# A helical minibinder against a YokE-like PH domain

This site posed a problem of mixed chemistry. A stretch of helix and loop offered greasy side chains interspersed with glycines, whose exposed backbone called for polar partners. Beside it lay a sheet bearing hydroxyl groups and an arginine, with lysines around the rim. A binder had to cover the hydrophobic surface without leaving buried polar groups unpaired.

The target was a YokE-like PH domain-containing protein from Mycoplasmatota, possibly a single domain of it. Every statement about binding here rests on computed assessments of predicted structures, with nothing measured.

Target sequence: MKIQCTMYLPPKKKVEYGHITVTNLGIDLARKNKFFALGFGALGAILTPAKEFHGFMWDQVASIEMKKYGMSKKACYVTLKDEKEYIFRLPKPDETISLLKQEFKKAKETKVTNNSLFRD

Starting binder: SKEEIIKELEAEIKFVKKQIRKAKKLKKKGKTLKDFRKMLKKDIKEEEDSMIGFHLENLLEIAKFDPEIKTLKDVIKFLKERLEIAKKALAKQ

The two are predicted to dock like this:
């Protein structure tokens, strides 16, 4: 699942424009230059494919929180277990942050279930 | 499909043209980049939790923090370059 976003990356909250790809394994980050920050998606996909540059697995994630950042009242804070903090500004933040929390929860439950199967 | 791509490109062109017109109107009135940012904040409030609002927020981010954007003339130049990219893509469809 691909979600257009604006990203503020650790350690210095560097702004990047692009999208995240959300899977059962984690989140992949891809970026585009600022000229495509105003696109509705199709142009960026056709002319300047986003460059995947980073990612993290769900098991690296400590928390997902919605809170204020800069001009946004509903930014998404993804804090990793190593204390790195990723901030995402998302379209439809209530719906999308809820979806991210759901995928994070599902990944945690899958790991617990698999471990339990081997305790007989 | 090709039809969906054309419609999206036309929507992007319409959006960018609208922002150029707004920026030019402010410049003609002797207004500044600060006034453009204020206008964007007002427009964003009317477009909460929408794709249009998200793109307006990105434009505000650029207008506030991009070191290459210091004046309303810089905003207009940036938007015109973006418009040309979209027009060329549409012409190829």
């Amino acid at each position: 699942m691909k979600i257009q976003c604006t990203m503020y990356l650790p350690p210095k909250k560097k702004v990047e424009y692009g999208h995240i790809t959300v899977t059962n394994l984690g989140i992949d980050l891809a970026r585009k230059n600022k000229f495509f920050a105003l696109g509705f998606g199709a142009l960026g996909a056709i002319l300047t494919p986003a460059k995947e540059f980073h990612g993290f697995m769900w098991d690296q994630v400590a928390s997902i929180e919605m809170k204020k950042y800069g001009m946004s009242k509903k930014a998404c804070y993804v804090t990793l277990k190593d204390e790195k903090e990723y901030i995402f500004r998302l379209p439809k933040p209530d719906e999308t942050i809820s979806l991210l929390k759901q995928e994070f929860k599902k990944a945690k439950e899958t790991k617990v279930t698999n471990n339990s199967l081997f305790r007989d | 499909s090709k039809e969906e791509i054309i419609k999206e490109l036309e929507a992007e062109i319409k959006f960018v043209k609208k922002q150029i017109r707004k920026a030019k109107k402010l410049k003609k009135k002797g207004k500044t980049l600060k006034d453009f940012r204020k206008m964007l904040k007002k427009d964003i409030k009317e477009e909460e939790d929408s794709m249009i609002g998200f793109h307006l927020e990105n434009l505000l981010e650029i207008a506030k923090f991009d070191p290459e954007i210091k004046t309303l003339k810089d905003v207009i130049k940036f938007l015109k370059e973006r418009l040309e990219i979209a027009k060329k893509a549409l012409a190829k469809q």

Each candidate was made by mutating the running best, initially the starting binder, and was compared with it.

## Helix 3, its flanking loops and the target's sheet

Following D49I and I85M, the first candidate was predicted to bind far more weakly. Binder D49 had formed a salt bridge with target K74, while I85, on helix 4, had rested against target F35 and L43. Isoleucine could not keep that charge pair, but the candidate could not be placed reliably on the target, so neither mutation could be singled out. Both were dropped.

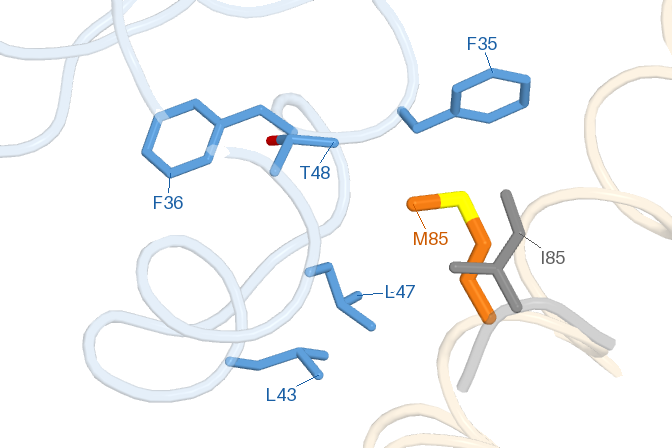
I85M beside target F35, F36 and L43, with the old side chain gray, the new one orange and target residues blue. Throughout, dashed lines are the polar contacts of just the one model drawn; the text counts only contacts that most of the models share.

Once D49K and F54L were adopted, the modelled binding became far looser, and no dependable complex emerged. Lysine put a positive charge where the binder had paired with target K74. Leucine removed the helix 3 ring that had lain across target Q4, C5, L90 and P91. Either repulsion or lost packing could have been responsible, and the starting binder stayed.

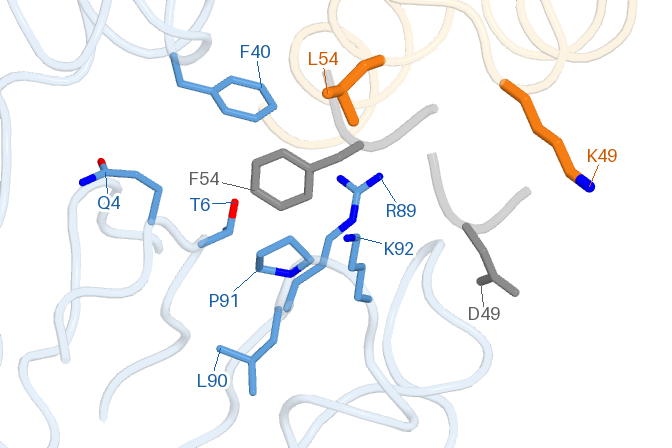
F54L and D49K with target Q4, R89, L90 and P91.

Introducing L9D, E57D and I62R gave a steep decline in predicted binding. Binder L9 had touched target L43, E57 had paired with target R89, and I62 had grazed target Y17, K34 and A37. The mutations put charge against a leucine, shortened a salt-bridging side chain and brought arginine near a lysine. All were plausible costs, but without a trustworthy structure they could not be separated. None was kept.

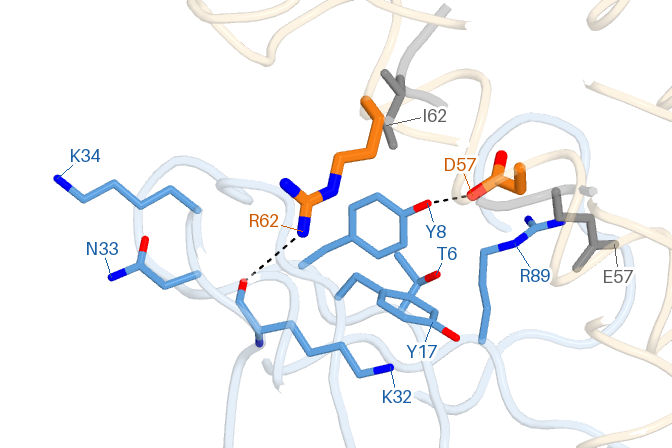
E57D and I62R with target Y17, K34 and R89.

Following L60M and D66W, the binder was expected to bind about as strongly as before. Methionine took over leucine's contact with target M71. Tryptophan still lay against target K34, although the aspartate's salt bridge was gone. That bridge therefore seemed dispensable in this setting, perhaps because binder E68 also paired with the same lysine. The running best did not change.

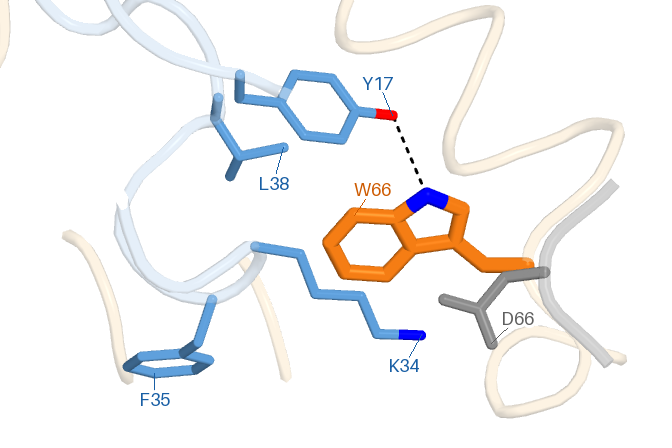
D66W near target K34, F35 and L38.

With F54H, E61I and A86L in place, the binder held the target far more loosely in the prediction, and its position was uncertain. Besides making the ring at binder position 54 more polar, this candidate removed the carboxylate through which E61 had hydrogen-bonded to target Y8. It also added bulk where A86 had only brushed target L43. The set was discarded.

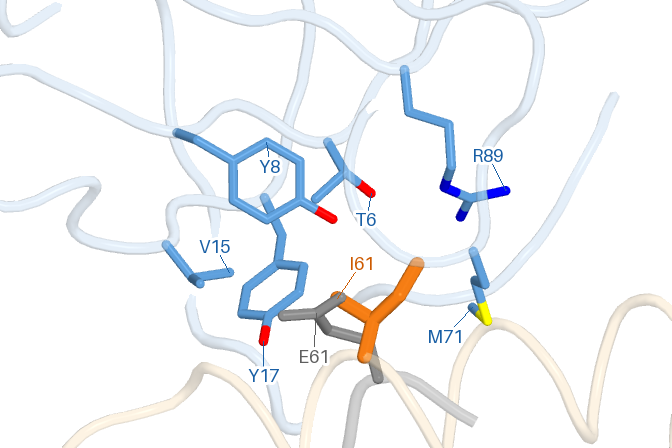
E61I among target Y8, V15, Y17 and M71.

## The target's glycine-rich loop and neighbouring strands

Introducing E12D and F65V produced no real shift in computed binding. Binder E12, on helix 1, had hydrogen-bonded to the backbone of target F40 and G41, whereas the shorter aspartate only skimmed that loop. Valine lost a glancing contact with target M71, which binder K41 now touched. The contacts did not explain why losing those hydrogen bonds cost so little. The pair was not taken forward.

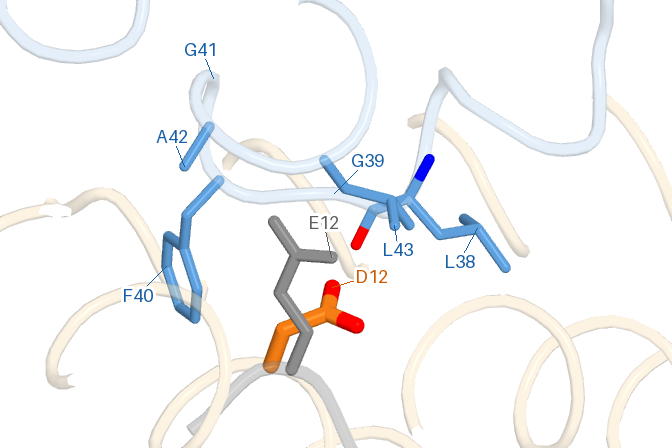
E12D beside target G39, F40 and G41.

Following F54V and E57L, predicted binding was far weaker, with no reliable docking arrangement. Valine was probably too small to cover the target patch from Q4 and C5 to P91 as phenylalanine had, and leucine could not reproduce the glutamate's salt bridge to target R89. The share of each loss was unknown, and both mutations were left behind.

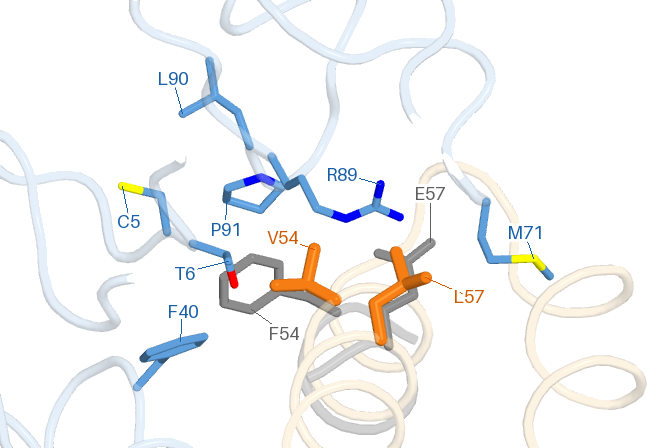
F54V and E57L with target C5, M71, R89 and P91.

Once N58Q and A89I were made, the binder was computed to bind far more loosely. Binder N58 had hydrogen-bonded to target T6, R89 and the backbone of A37, linking the sheet to the adjacent helix. Glutamine's extra methylene may have pushed the amide out of register, or isoleucine may have crowded target L47 where alanine had fitted. No credible complex was available to decide, and neither was retained.

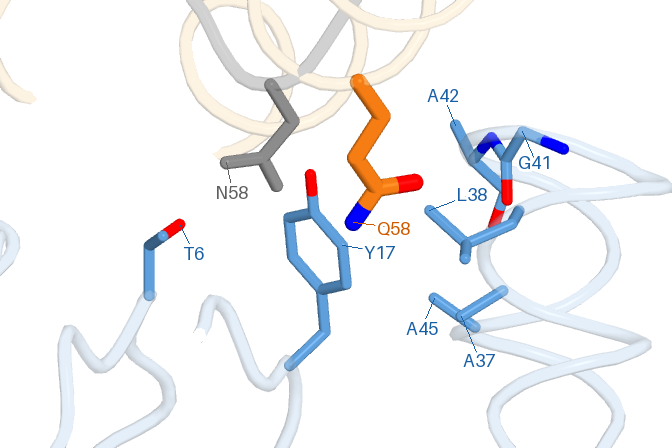
N58Q with target T6, Y17 and A37.

Introducing F54W, E57D and I85D brought a large drop in expected binding and left the binding geometry unresolved. The candidate enlarged the ring facing target P91, shortened the acid that had reached target R89, and placed a charge where isoleucine had met target F35 and L43. Crowding, lost reach and the cost of desolvating aspartate were all possible causes. The starting binder remained the running best.

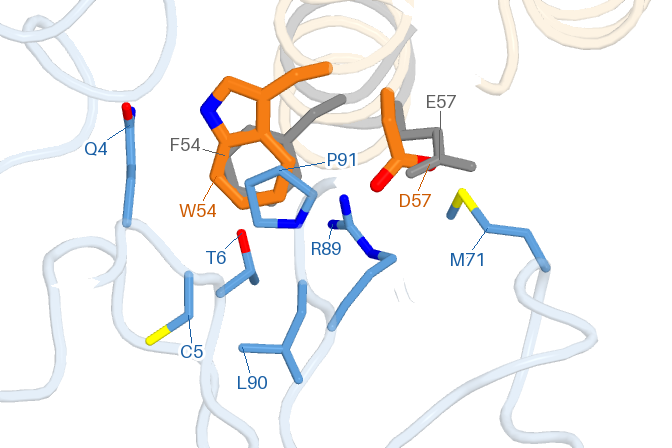
F54W and E57D, overlaid on the earlier design's pose, with target Q4, C5, R89 and P91.

Following E12D alone, the binder was predicted to bind more strongly, and this candidate became the running best. Aspartate kept both the packing and the backbone hydrogen bond at target F40, while giving up the contacts with target G39 and G41. Binder I5 gained target A42, but other contacts disappeared, so the gain had no obvious structural explanation. A shorter side chain may have cost less to immobilize. The earlier neutral result suggested that F65V had offset the benefit.

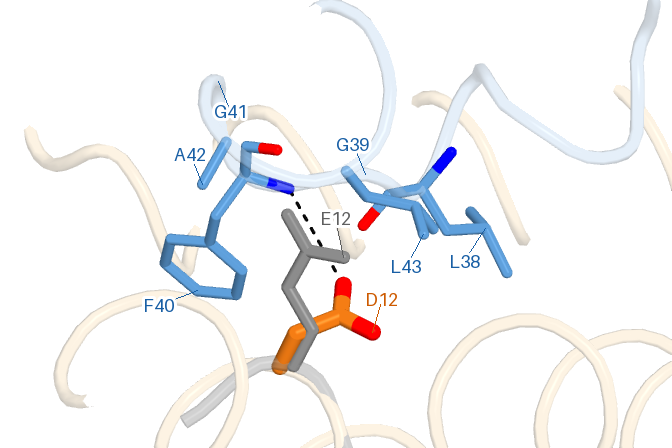
E12D with target G39, F40, G41 and A42.

## The start of helix 3 and the target's P91 loop

Once I5L and S50E were added, modelled binding was far looser, without a convincing placement on the target. Binder I5 had sat against target A42 and I46, while S50 had no consistent partner. Leucine's different branching might have disturbed helix 1, or the new acid might have been unfavorable beside binder D49. The old contacts did little to explain so large a fall, and the candidate was rejected.

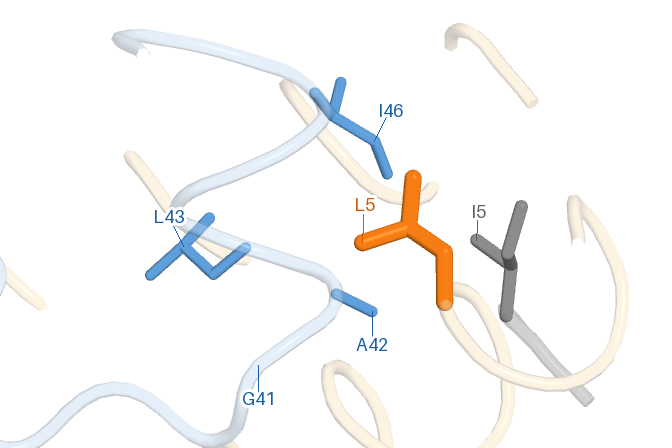
I5L, superimposed on the earlier design's pose, near target A42, L43 and I46.

Introducing F54D and L59Y led to a sharp decline in predicted binding, again with no trustworthy complex. Aspartate replaced the broad ring against target L90 and P91 with a small charged group, and tyrosine demanded more room where leucine had met target L38. Either could have spoiled hydrophobic packing, and both were dropped.

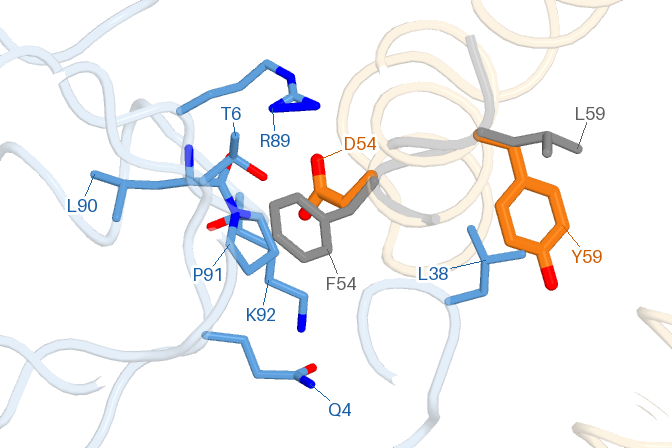
F54D and L59Y, laid over the earlier design's pose, with target Q4, L38, L90 and P91.

Following M51F, F54H and E61D, the binder was expected to bind far more weakly, although this time its contacts could be read. Binder F51 touched target P91 and K92, and H54 kept target Q4, C5 and P91 but lost L90. Binder D61 retained the hydrogen bond to target Y8 and paired with R89, yet no longer packed against target Y8, V15 or Y17. New salt bridges apparently did not make up for the lost packing, and the running best stood.

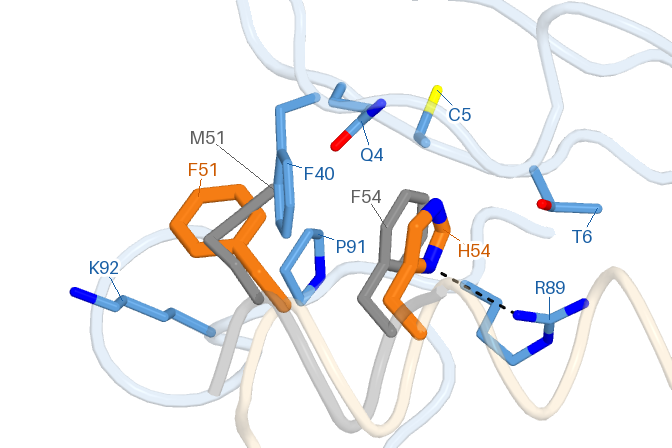
F54H and M51F with target Q4, C5, P91 and K92.

With S50E and G53Q adopted, the binder bound much as before in the prediction. Binder E50 only grazed target P91, K92 and P93, and Q53 found no lasting partner, consistent with positions at the edge of the interface. The pair was not kept, but tolerance of S50E here made I5L the likelier cause of the earlier loss.

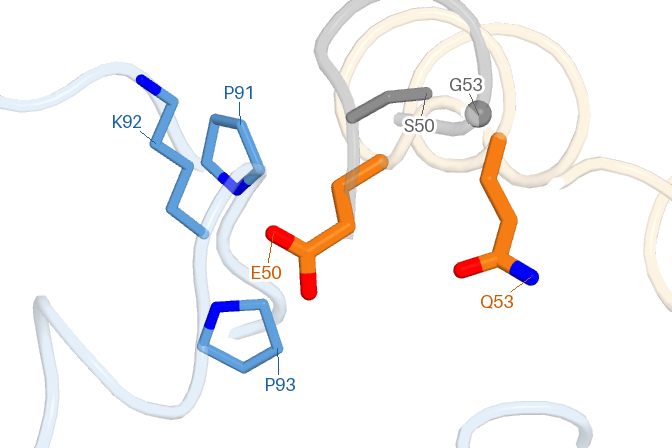
S50E and G53Q near target P91, K92 and P93.

## Helices 1 and 4 along the target's hydrophobic stretch

Introducing L9E, I62L and Q93I yielded an improvement in predicted binding, and all three were carried forward. Binder E9 still lay against target L43, presumably through its methylene groups. Binder L62 turned glancing contacts with target Y17 and K34 into proper packing, and the terminal I93 reached target L43, as did binder I5. Fuller coverage of that leucine may have helped, although no single mutation could take the credit.

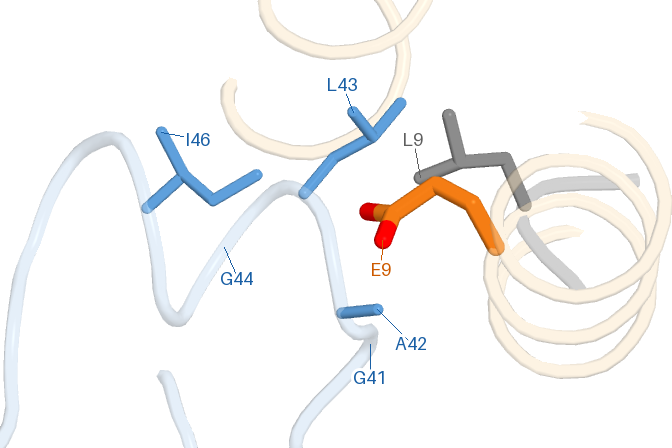
L9E beside target A42, L43 and G44.

Following A11W and S50E, computed binding was stronger again, giving a new running best. Binder A11 had lacked a steady partner, whereas tryptophan lay over target G39 and F40, where a flat ring could approach the glycine backbone closely. Binder E9 also gained a hydrogen bond to the backbone of target L43. Since E50 remained peripheral and had appeared in a neutral pair, tryptophan was the more plausible contributor, though it was never tested alone.

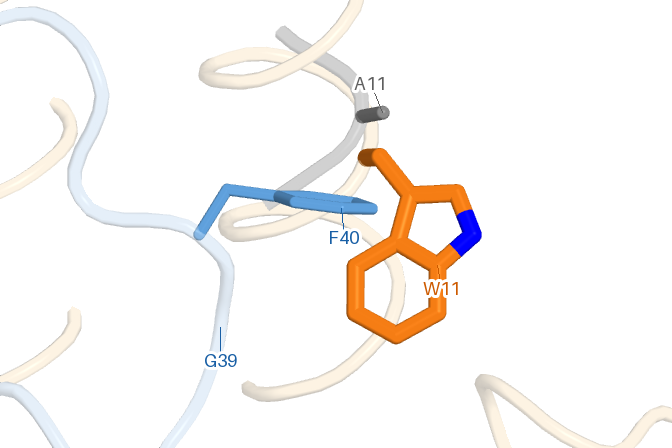
A11W with target G39 and F40.

Once I5M and E57I were adopted, the binder was predicted to bind more tightly, and both entered the running best. Methionine kept the contacts with target A42, L43 and I46. Isoleucine exchanged the salt bridge to target R89 for packing against target M71, S72 and R89. Binder I44 and K45 also met target M71, and binder E50 paired with target K74. A small hydrophobic cluster may have outweighed the lost bridge, but the two mutations were not separated.

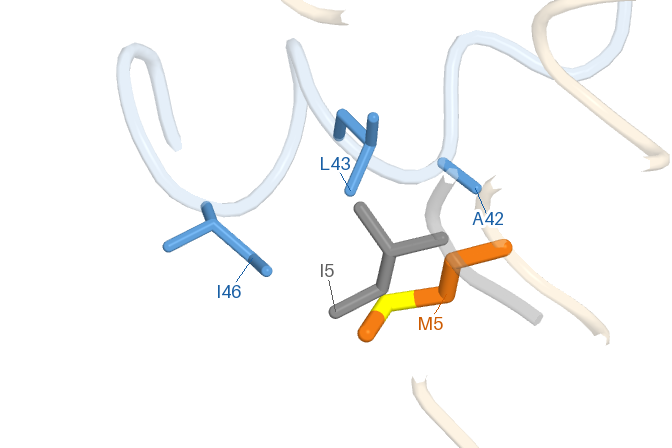
I5M with target A42, L43 and I46.

Introducing E9M caused a decline in modelled binding. Methionine still touched target L43 but lost the glutamate's hydrogen bond to its backbone, and binder D12 lost its bond to the backbone of target G41. This single change suggested that glutamate helped anchor helix 1 in a way that packing alone could not. The shorter aspartate tried earlier may have lacked the reach, though its companion mutations obscured that comparison. E9 was retained.

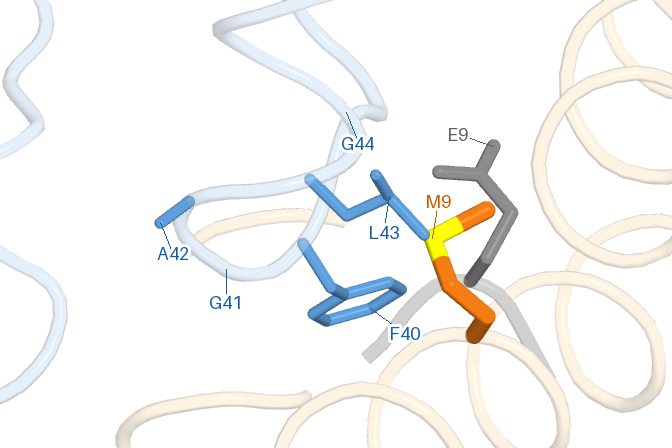
E9M beside target G41, A42 and L43.

Following F15I and F78E, the binder was predicted to bind far more weakly and could not be positioned with confidence. Binder F15 had touched target L38, and F78 had covered target K34, F35 and L38. Glutamate might have paired with the lysine, but removing both rings probably stripped cover from this hydrophobic patch. Neither mutation was kept.

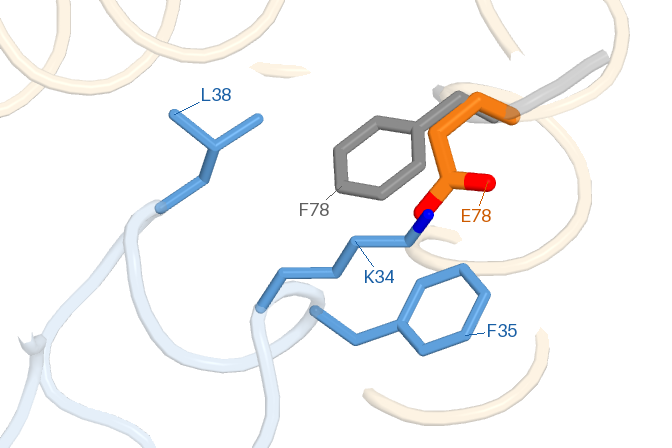
F78E, overlaid on the earlier design's pose, with target K34, F35 and L38.

## The whole interface

The best design overall was the candidate that added I5M and E57I, having inherited L9E, A11W, E12D, S50E, I62L and Q93I. Its predicted binding was far better than the starting binder's, and its interface was modelled with confidence.

Final binder: SKEEMIKEEEWDIKFVKKQIRKAKKLKKKGKTLKDFRKMLKKDIKEEEDEMIGFHLINLLELAKFDPEIKTLKDVIKFLKERLEIAKKALAKI

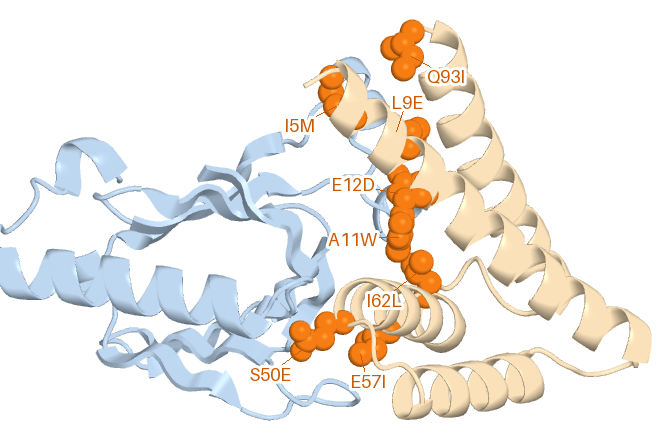
The final complex, with the target pale blue, the binder pale orange and side chains that differ from the start as orange spheres.

Along helix 1, the predictions favored hydrophobic cover combined with acids that reached the target's backbone. Binder M5 and W11 covered target F40, A42, L43 and I46, while E9 and D12 hydrogen-bonded to the same stretch. Only these acids had support from single mutations: aspartate over glutamate at position 12, and glutamate over methionine at position 9.

Along helix 3, they favored keeping binder F54 against the target's P91 patch, the short amide of N58 between target T6, A37 and R89, and the long acid of E61 at target Y8. Aliphatic side chains suited binder position 57, as isoleucine beside target M71, and position 62, as leucine beside target Y17. On helix 4 and the tail, they favored hydrophobic F78, I85 and I93 over the target's stretch from F35 to L43. Binder positions 50, 53, 60 and 66 appeared more forgiving.

The predictions argued most consistently against replacing binder F54, since smaller, larger and more polar substitutes all appeared in far poorer candidates. They also discouraged altering N58 or E61, removing the acid at position 49, and putting charge at positions 62, 78 or 85. Each of those warnings came from combined mutations, so each marked a likely risk whose individual cost remained unknown.